# Recognizing a Lysobacter response regulator with a minibinder

A shallow protein surface poses a problem of balance. Its nonpolar groups reward burial, but its charges and backbone groups must be compensated for any water they lose. The site considered here, on a response regulator from Lysobacter, mixes both kinds of chemistry: hydrophobic helical surface lies beside glutamates and loops. The binder is a 74-residue miniprotein.

Target sequence: MRLLIVEDELPLAEVMAAGLEASGYHVWHTDNVSHAIALADEHRFDCAVLDVELGQQSGCEVADHLVAIKLPFFFATGAGDGAIPARLAAYSVLAKPFTLAKLVSFIERIATPQ

Starting binder: SLSRAEREALLLERARRKLSPLVVAWFERDVIPRMSDEDLDAAIEAMRPGAPQIAVYDAVLNFNYSPPSSSARR

Predicted structure:
């Protein structure tokens, strides 16, 4: 199963990726909107995990693209993150902090079956 | 028993053996200062010698907090 992680806090992204790879996933990660969109267009991902705040950018911009290409995703949000706009309110949200088990359970529920 | 500072130093020593320098620096700067004493002790145990690496990653994720916007500069 191929996963895209969009997270601007590099140490967190590194640990998420390492934990998921140890769990049997193939993981790509990036810290910005344009690279995330390019990766989503170049590869066939089964699921994406999107931070709502990407520095001065918004993960909601990535989400809009993923909706258009029908790539399953969910948001990972922390305390103090900006509101998710109404057009995206129906999508699942994983609250930070989370265990690896919780992260995996969200992925398995939301990913498109191969 | 060990002081808070000594327990923080023990956690960082164990983290350096299991995690990259980037993750350790972030753990020291941003994660440990927000931990309760209970969470600190749980993290120390999770990173004990011989712990499975996946359990180490789980501990780091479980204790990661996003900074609260209203209290970031206390």
């Amino acid at each position: 199963m191929r996963l895209l992680i969009v997270e601007d806090e590099l140490p967190l992204a590194e640990v998420m990726a390492a934990g998921l790879e140890a769990s049997g996933y193939h993981v790509w990660h990036t810290d910005n909107v344009s690279h995330a969109i390019a990766l989503a267009d170049e590869h066939r991902f089964d699921c994406a995990v999107l931070d709502v705040e990407l520095g001065q950018q918004s993960g909601c911009e990535v989400a809009d693209h993923l909706v258009a290409i029908k790539l399953p995703f969910f948001f990972a949000t922390g305390a103090g993150d900006g509101a998710i706009p109404a057009r995206l309110a129906a999508y699942s949200v994983l609250a930070k902090p989370f265990t690896l088990a919780k992260l995996v359970s969200f992925i398995e529920r939301i990913a498109t079956p191969q | 028993s060990l002081s808070r500072a000594e327990r923080e130093a023990l956690l960082l020593e164990r983290a350096r053996r299991k995690l990259s320098p980037l993750v350790v620096a972030w753990f020291e700067r941003d994660v440990i200062p927000r931990m309760s004493d209970e969470d600190l002790d749980a993290a120390i145990e999770a990173m004990r010698p011989g712990a499975p690496q996946i359990a180490v990653y789980d501990a780091v994720l479980n204790f990661n907090y996003s900074p609260p916007s209203s209290s970031a500069r206390r």

All structures and binding effects here are computed rather than measured, and may be mistaken.

At the outset, the binder's second helix lies against target Glu9, Pro11, Leu12, Glu14 and Val15. Its fourth helix reaches from target Val15 across to Phe98, Thr99 and Leu100. Each mutant is made from, and compared with, the best design so far, called the current lead.

## Mutant 1

Binder asparagine 62 changes to threonine. Against the starting design, this variant is predicted to win on affinity. In the fourth helix, Asn62 packs against target Thr99, whereas threonine only grazes Pro97, Phe98 and Thr99. Binder Asn64 also loses its packing on target Leu12. The contacts do not explain the gain, though a smaller, less polar group may be cheaper to shield from water. Thr62 is carried forward.

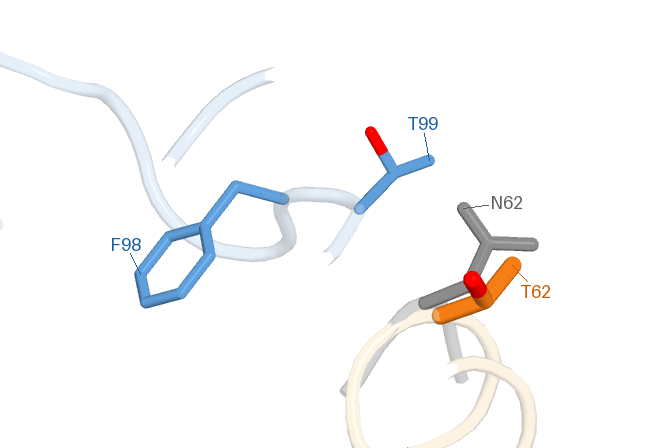
Asparagine 62 (old, gray) to threonine (new, orange), with target Phe98 and Thr99 in blue. Here and below, any dashes link polar atoms that lie close in one sampled model; the description keeps to bonds found in a majority of the models.

## Mutant 2

Binder serine 20 changes to alanine, and isoleucine 54 to leucine. The pair appears detrimental to modelled binding. Alanine lacks the hydroxyl with which Ser20, in a loop, hydrogen-bonds to target Glu14. In the fourth helix, Leu54 keeps target Ala22 but trades Leu100 for Gly19. Either loss could be responsible.

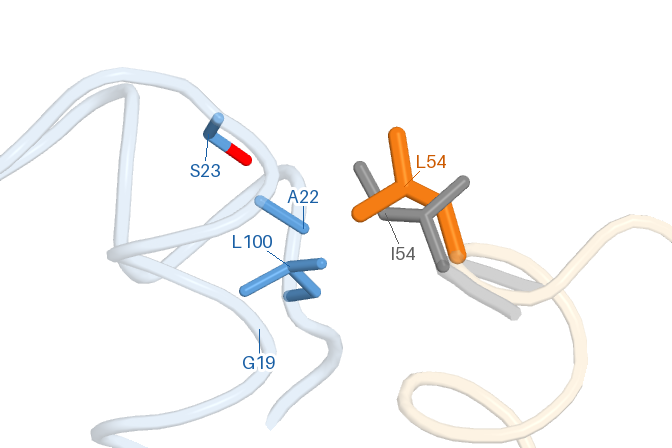
Isoleucine 54 to leucine, with target Gly19, Ala22, Ser23 and Leu100.

## Mutant 3

Binder aspartate 58 changes to arginine. Predicted binding worsens sharply. Asp58, in the fourth helix, accepts a hydrogen bond from the backbone of target Leu100; arginine retains only the packing on that residue. Leu100 begins a helix, where free backbone NH groups welcome a carboxylate, so a cationic donor is probably a poor match.

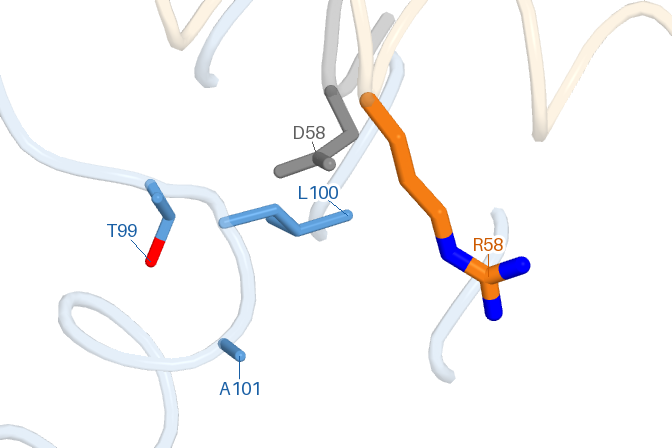
Aspartate 58 to arginine, with target Thr99, Leu100 and Ala101.

## Mutant 4

Binder isoleucine 54 changes to glutamate, and asparagine 64 to serine. The modelled interface is likely better than that of the current lead. Glu54 gives up target Ala22 but keeps Leu100, while Ser64, like the asparagine, scarcely reaches target Leu12. Binder Tyr57 gains target Leu100 and binder Tyr65 gains target Lys96, although other packing is lost. A second carboxylate may suit the start of the Leu100 helix, but neither mutation can be credited alone. Both are carried forward.

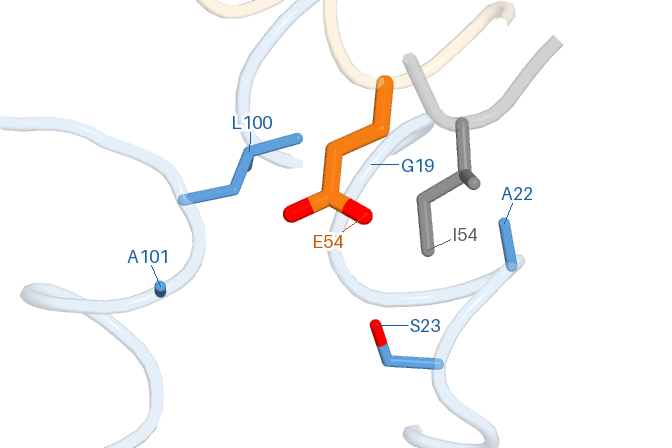
Isoleucine 54 to glutamate, with target Gly19, Ala22, Leu100 and Ala101.

## Mutant 5

Binder tryptophan 26 changes to arginine. Against the current lead, the variant ties on predicted affinity. In the second helix, Trp26 hydrogen-bonds to target Glu9 and covers Pro11 and Leu12. Arginine maintains that cover and forms a salt bridge to Glu9. Exposed ion pairs often barely repay their desolvation, which may explain the tie. The lead keeps Trp26.

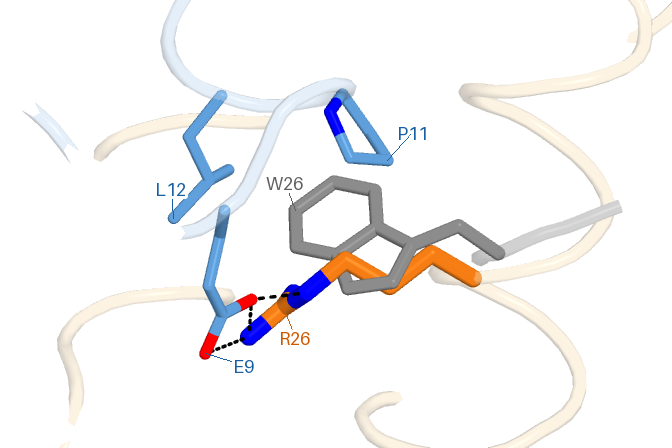
Tryptophan 26 to arginine, with target Glu9, Pro11 and Leu12.

## Mutant 6

Binder serine 20 changes to arginine, and threonine 62 to tryptophan. Together they appear inconsequential for computed binding. Arg20 turns the hydrogen bond with target Glu14 into a salt bridge, and Trp62 packs on target Pro97 and Phe98, but binder Leu22 leaves target Pro11. The mutations may each be neutral or may cancel, and neither is retained.

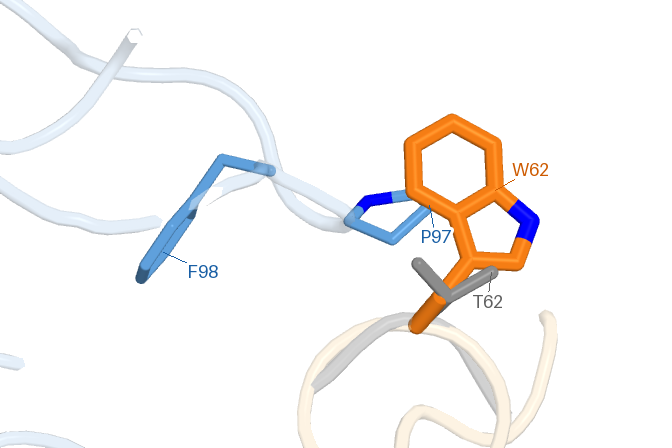
Threonine 62 to tryptophan, with target Pro97 and Phe98.

## Mutant 7

Binder tyrosine 65 changes to glycine. Predicted binding worsens. From the loop after the fourth helix, the tyrosine rests on target Lys96, whereas glycine merely brushes Pro97. Binder Tyr57 also loses target Leu100. Removing the ring probably costs buried surface and leaves the loop more flexible.

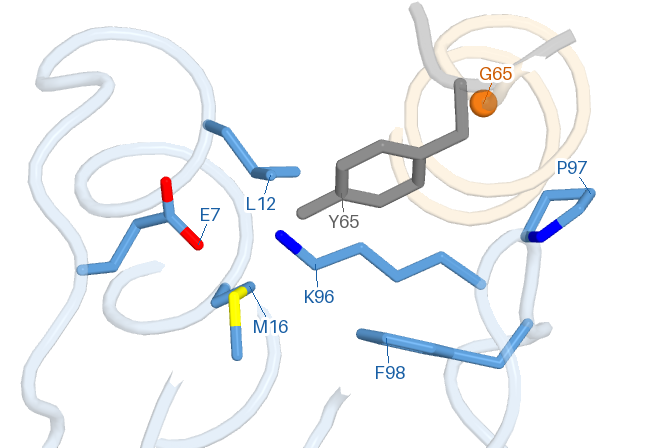
Tyrosine 65 to glycine, with target residues including Lys96, Pro97 and Phe98.

## Mutant 8

Binder leucine 61 changes to glycine. The modelled interface is likely far worse than that of the current lead. Leu61 projects from the fourth helix to bridge target Val15 and Leu100. With glycine, no reliable bound arrangement emerges, so new contacts cannot be assigned. The mutation presumably empties the hydrophobic center and may also destabilize the helix.

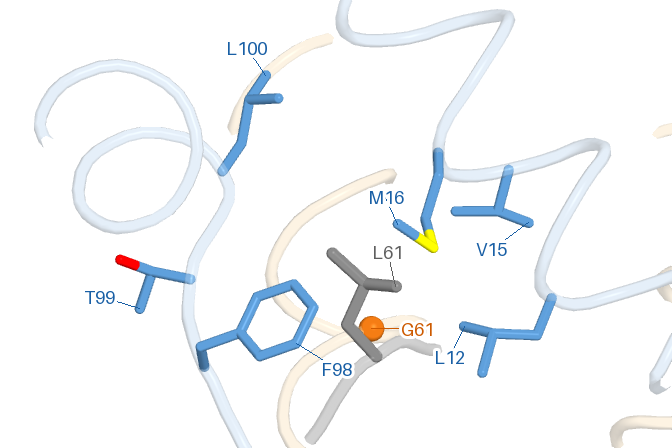
Leucine 61 to glycine, with target Leu12, Val15, Met16, Phe98 and Leu100.

## Mutant 9

Binder valine 23 changes to threonine. Against the current lead, this variant is predicted to lose on affinity. Val23, in the second helix, touches target Pro11, Glu14 and Val15; threonine keeps only Pro11, and binder Leu22 loses its own contact with that proline. The two side chains have nearly the same shape, so the likely fault is a hydroxyl facing nonpolar surface.

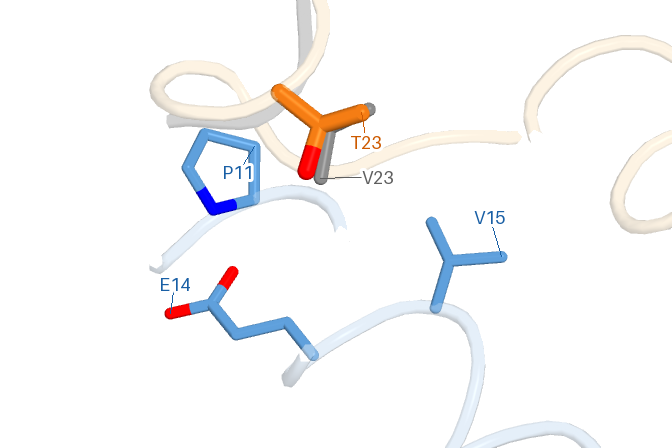
Valine 23 to threonine, with target Pro11, Glu14 and Val15.

## Mutant 10

Binder threonine 62 changes to aspartate. The mutation appears detrimental to predicted binding. Both side chains only skim target Pro97, so contacts offer no explanation. A partly sheltered charge without a partner could be costly, consistent with threonine also outperforming the polar asparagine.

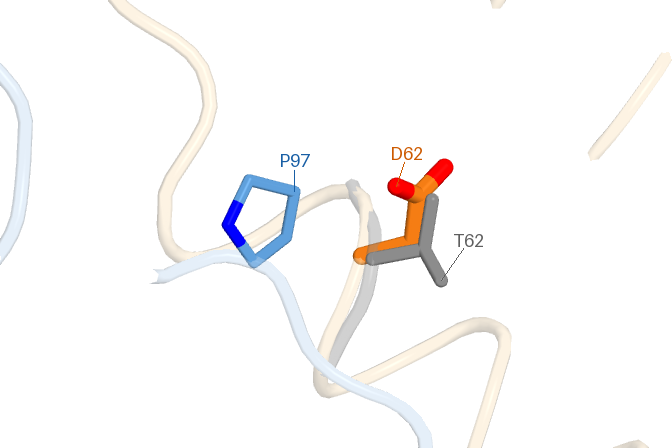
Threonine 62 to aspartate, with target Pro97.

## Mutant 11

Binder serine 71 changes to arginine. Predicted binding improves. Neither residue, in the short fifth helix, makes a lasting contact with the target, so any effect is presumably indirect, through tail conformation or long-range attraction to an acidic surface. Arg71 is carried forward. In this new lead, binder Tyr65 packs on target Gly78, Lys96 and Pro97 and hydrogen-bonds to the backbone of Ala79.

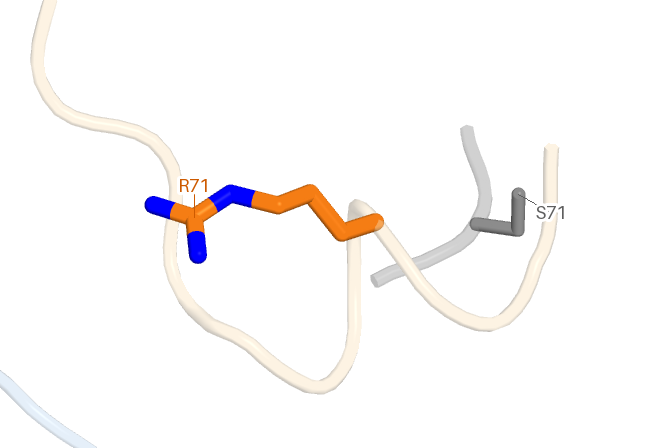
Serine 71 to arginine, with the old binder laid onto the new pose and no target residue close enough to draw.

## Mutant 12

Binder tyrosine 65 changes to glycine, now in the Arg71 background. The computed interface is likely much worse than that of the current lead. The hydrogen bond to target Ala79 and the packing on Gly78 vanish, leaving only faint contact with Lys96 and Pro97. The penalty exceeds that in mutant 7, plausibly because the tyrosine now does more.

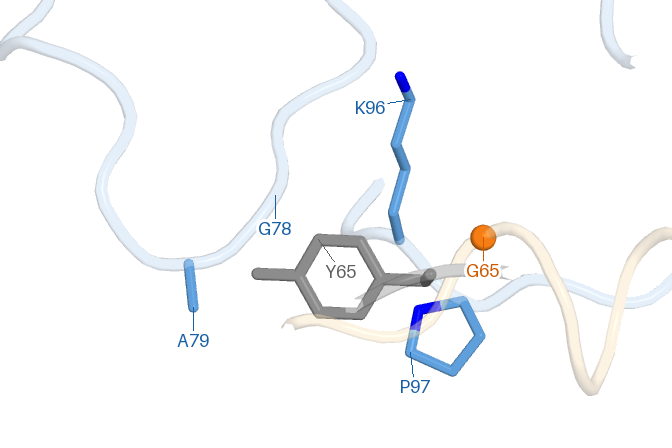
Tyrosine 65 to glycine, with target Gly78, Ala79, Lys96 and Pro97.

## Mutant 13

Binder leucine 61 changes to isoleucine. Against the current lead, the variant loses heavily on predicted affinity. Isoleucine retains target Val15, Phe98 and Leu100 and even adds Met16, but binder Tyr57 loses target Leu100. Branching next to the backbone may disturb the fit of the helix. Touching more residues need not mean packing better.

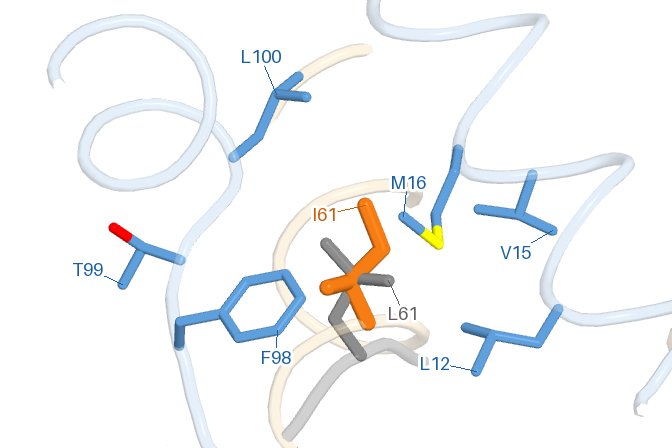
Leucine 61 to isoleucine, with target Val15, Met16, Phe98 and Leu100.

## Mutant 14

Binder leucine 22 changes to arginine, and leucine 61 to isoleucine. The combination appears strongly detrimental to modelled binding. In the second helix, Arg22 exchanges packing on target Leu10 and Pro11 for a salt bridge to Glu14, while Ile61 makes the same contacts as before. Isoleucine alone carries a large penalty, so all that can be said of arginine is that it provides no rescue.

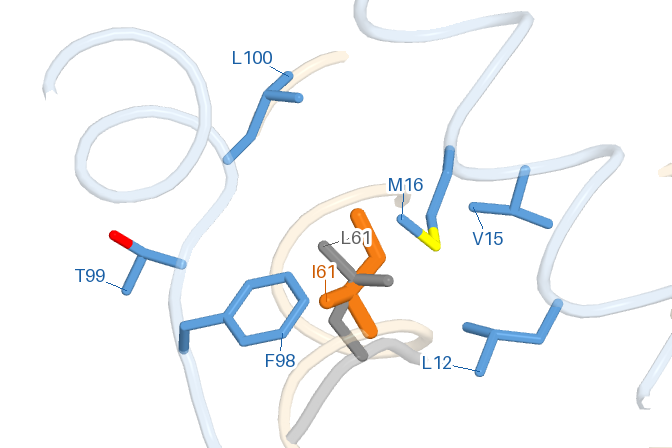
Leucine 61 to isoleucine in the double mutant, with target Val15, Met16, Phe98 and Leu100.

## Mutant 15

Binder aspartate 58 changes to serine. Computed binding worsens. Serine preserves the packing on target Thr99 and the hydrogen bond to the Leu100 backbone, but the binder shifts, and its Tyr65 loses target Gly78 and Ala79. Taken with the larger penalty for arginine, this suggests that aspartate's charge or reach matters beyond the hydrogen bond itself.

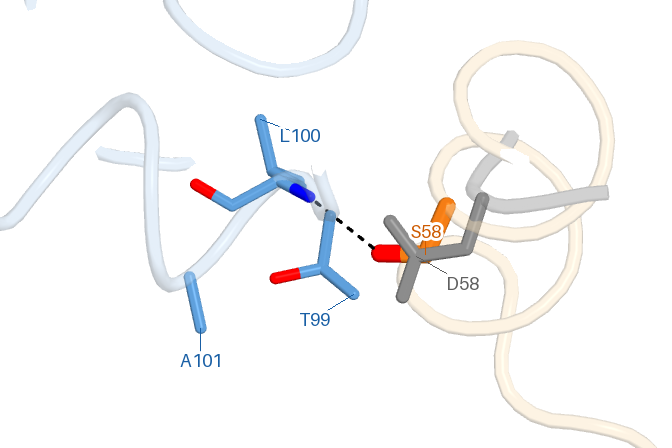
Aspartate 58 to serine, with target Thr99, Leu100 and Ala101.

## Mutant 16

Binder tyrosine 65 changes to lysine. The predicted interface is likely far worse than that of the current lead. Lysine lies against target Glu9 without forming a salt bridge, and abandons Gly78, Ala79, Lys96 and Pro97. A flexible cation apparently replaces the flat, hydroxyl-tipped ring no better than glycine does.

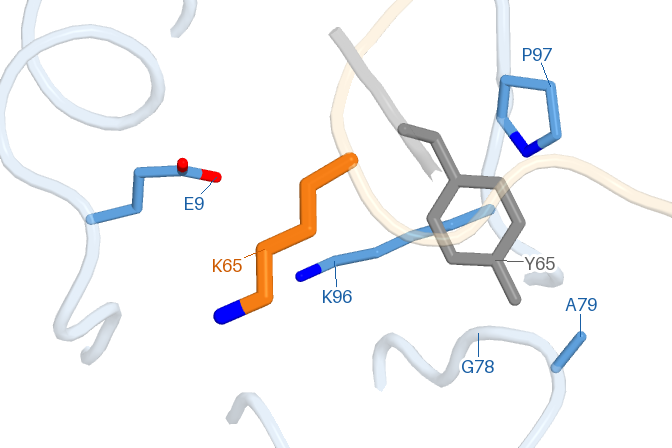
Tyrosine 65 to lysine, with target Glu9, Gly78, Ala79, Lys96 and Pro97.

## Mutant 17

Binder leucine 61 changes to isoleucine, and tyrosine 65 to glycine. Against the current lead, this variant is expected to lose on affinity. Ile61 again adds target Met16, and Gly65 again forfeits the tyrosine's packing and hydrogen bond. The loss is milder than for either mutation alone in this lead. Binder Asp58 gains packing on target Leu100, but the contacts do not clearly account for the difference.

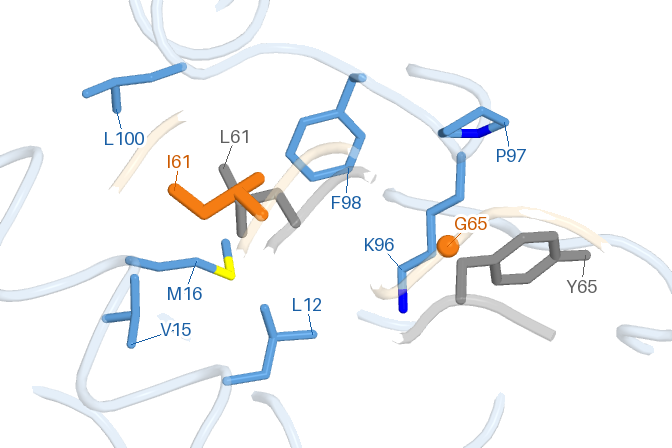
Leucine 61 to isoleucine and tyrosine 65 to glycine, with target Val15, Met16, Lys96, Pro97, Phe98 and Leu100.

## Mutant 18

Binder tryptophan 26 changes to leucine. The mutation appears inconsequential for predicted binding. Leucine cannot hydrogen-bond to target Glu9 but still covers Pro11 and Leu12. Meanwhile, binder Tyr65 exchanges target Gly78 and Ala79 for a hydrogen bond to Glu7. Since tryptophan, arginine and leucine perform alike, their shared nonpolar cover is probably what counts. Trp26 stays.

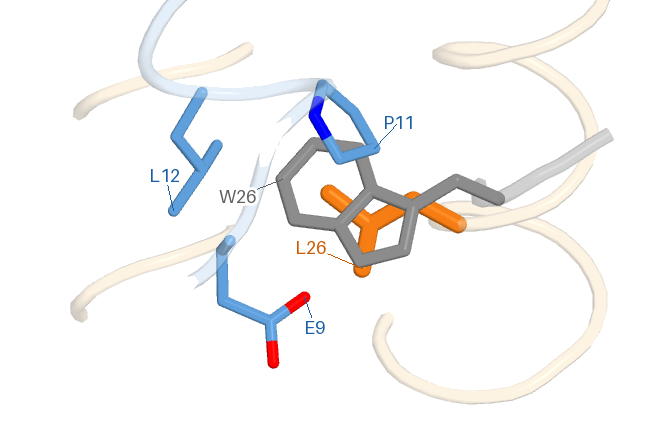
Tryptophan 26 to leucine, with target Glu9, Pro11 and Leu12.

## Mutant 19

Binder serine 69 changes to glycine. Modelled binding holds. This position in the fifth helix has no persistent target contact with either residue, so the hydroxyl seems dispensable. The lead is unchanged.

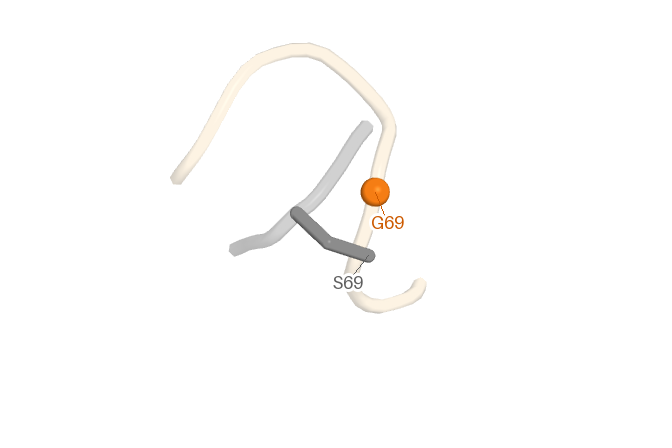
Serine 69 to glycine, with no target residue close enough to draw.

## What the site asks of a binder

The best design is mutant 11, which carries Glu54, Thr62, Ser64 and Arg71. It is predicted to bind far better than the starting design, with a confidently modelled interface.

Final binder: SLSRAEREALLLERARRKLSPLVVAWFERDVIPRMSDEDLDAAIEAMRPGAPQEAVYDAVLTFSYSPPSSRARR

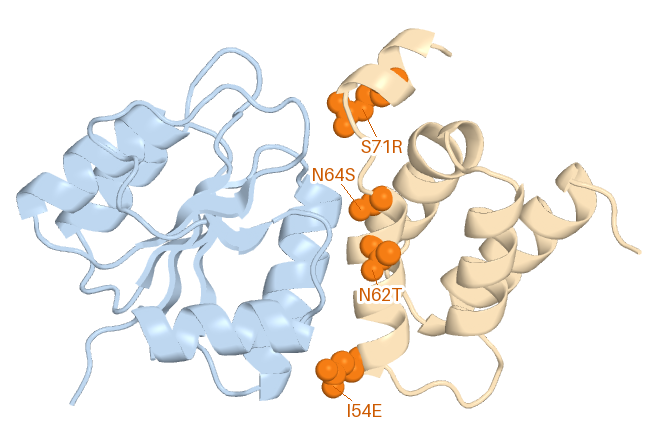
The final complex, with the target pale blue, the binder pale orange and the side chains that differ from the start as orange spheres.

The predictions favor a closely fitted hydrophobic center. Binder position 61 calls for leucine against target Val15, Phe98 and Leu100, and position 23 for a nonpolar group such as valine against target Pro11 and Val15. Binder Tyr57 and Val60 also cover this patch, though neither is mutated here.

At the margins, the favored polar partners meet the target's backbone: binder Asp58 at target Leu100, and binder Tyr65 at target Ala79, with its ring against Gly78, Lys96 and Pro97. Binder position 26 accepts varied side chains that cover target Pro11 and Leu12, and position 62 does better with threonine than with asparagine or aspartate. Arg71 is favored without direct contact, while Glu54 and Ser64 are supported only as a pair.

The predictions argue against shrinking or rebranching binder Leu61, replacing Tyr65 with glycine or lysine, placing a hydroxyl at position 23, or neutralizing or reversing the charge at position 58. No mutant that adds a salt bridge to target Glu9 or Glu14 improves predicted binding, so such pairs should not be pursued at the expense of packing.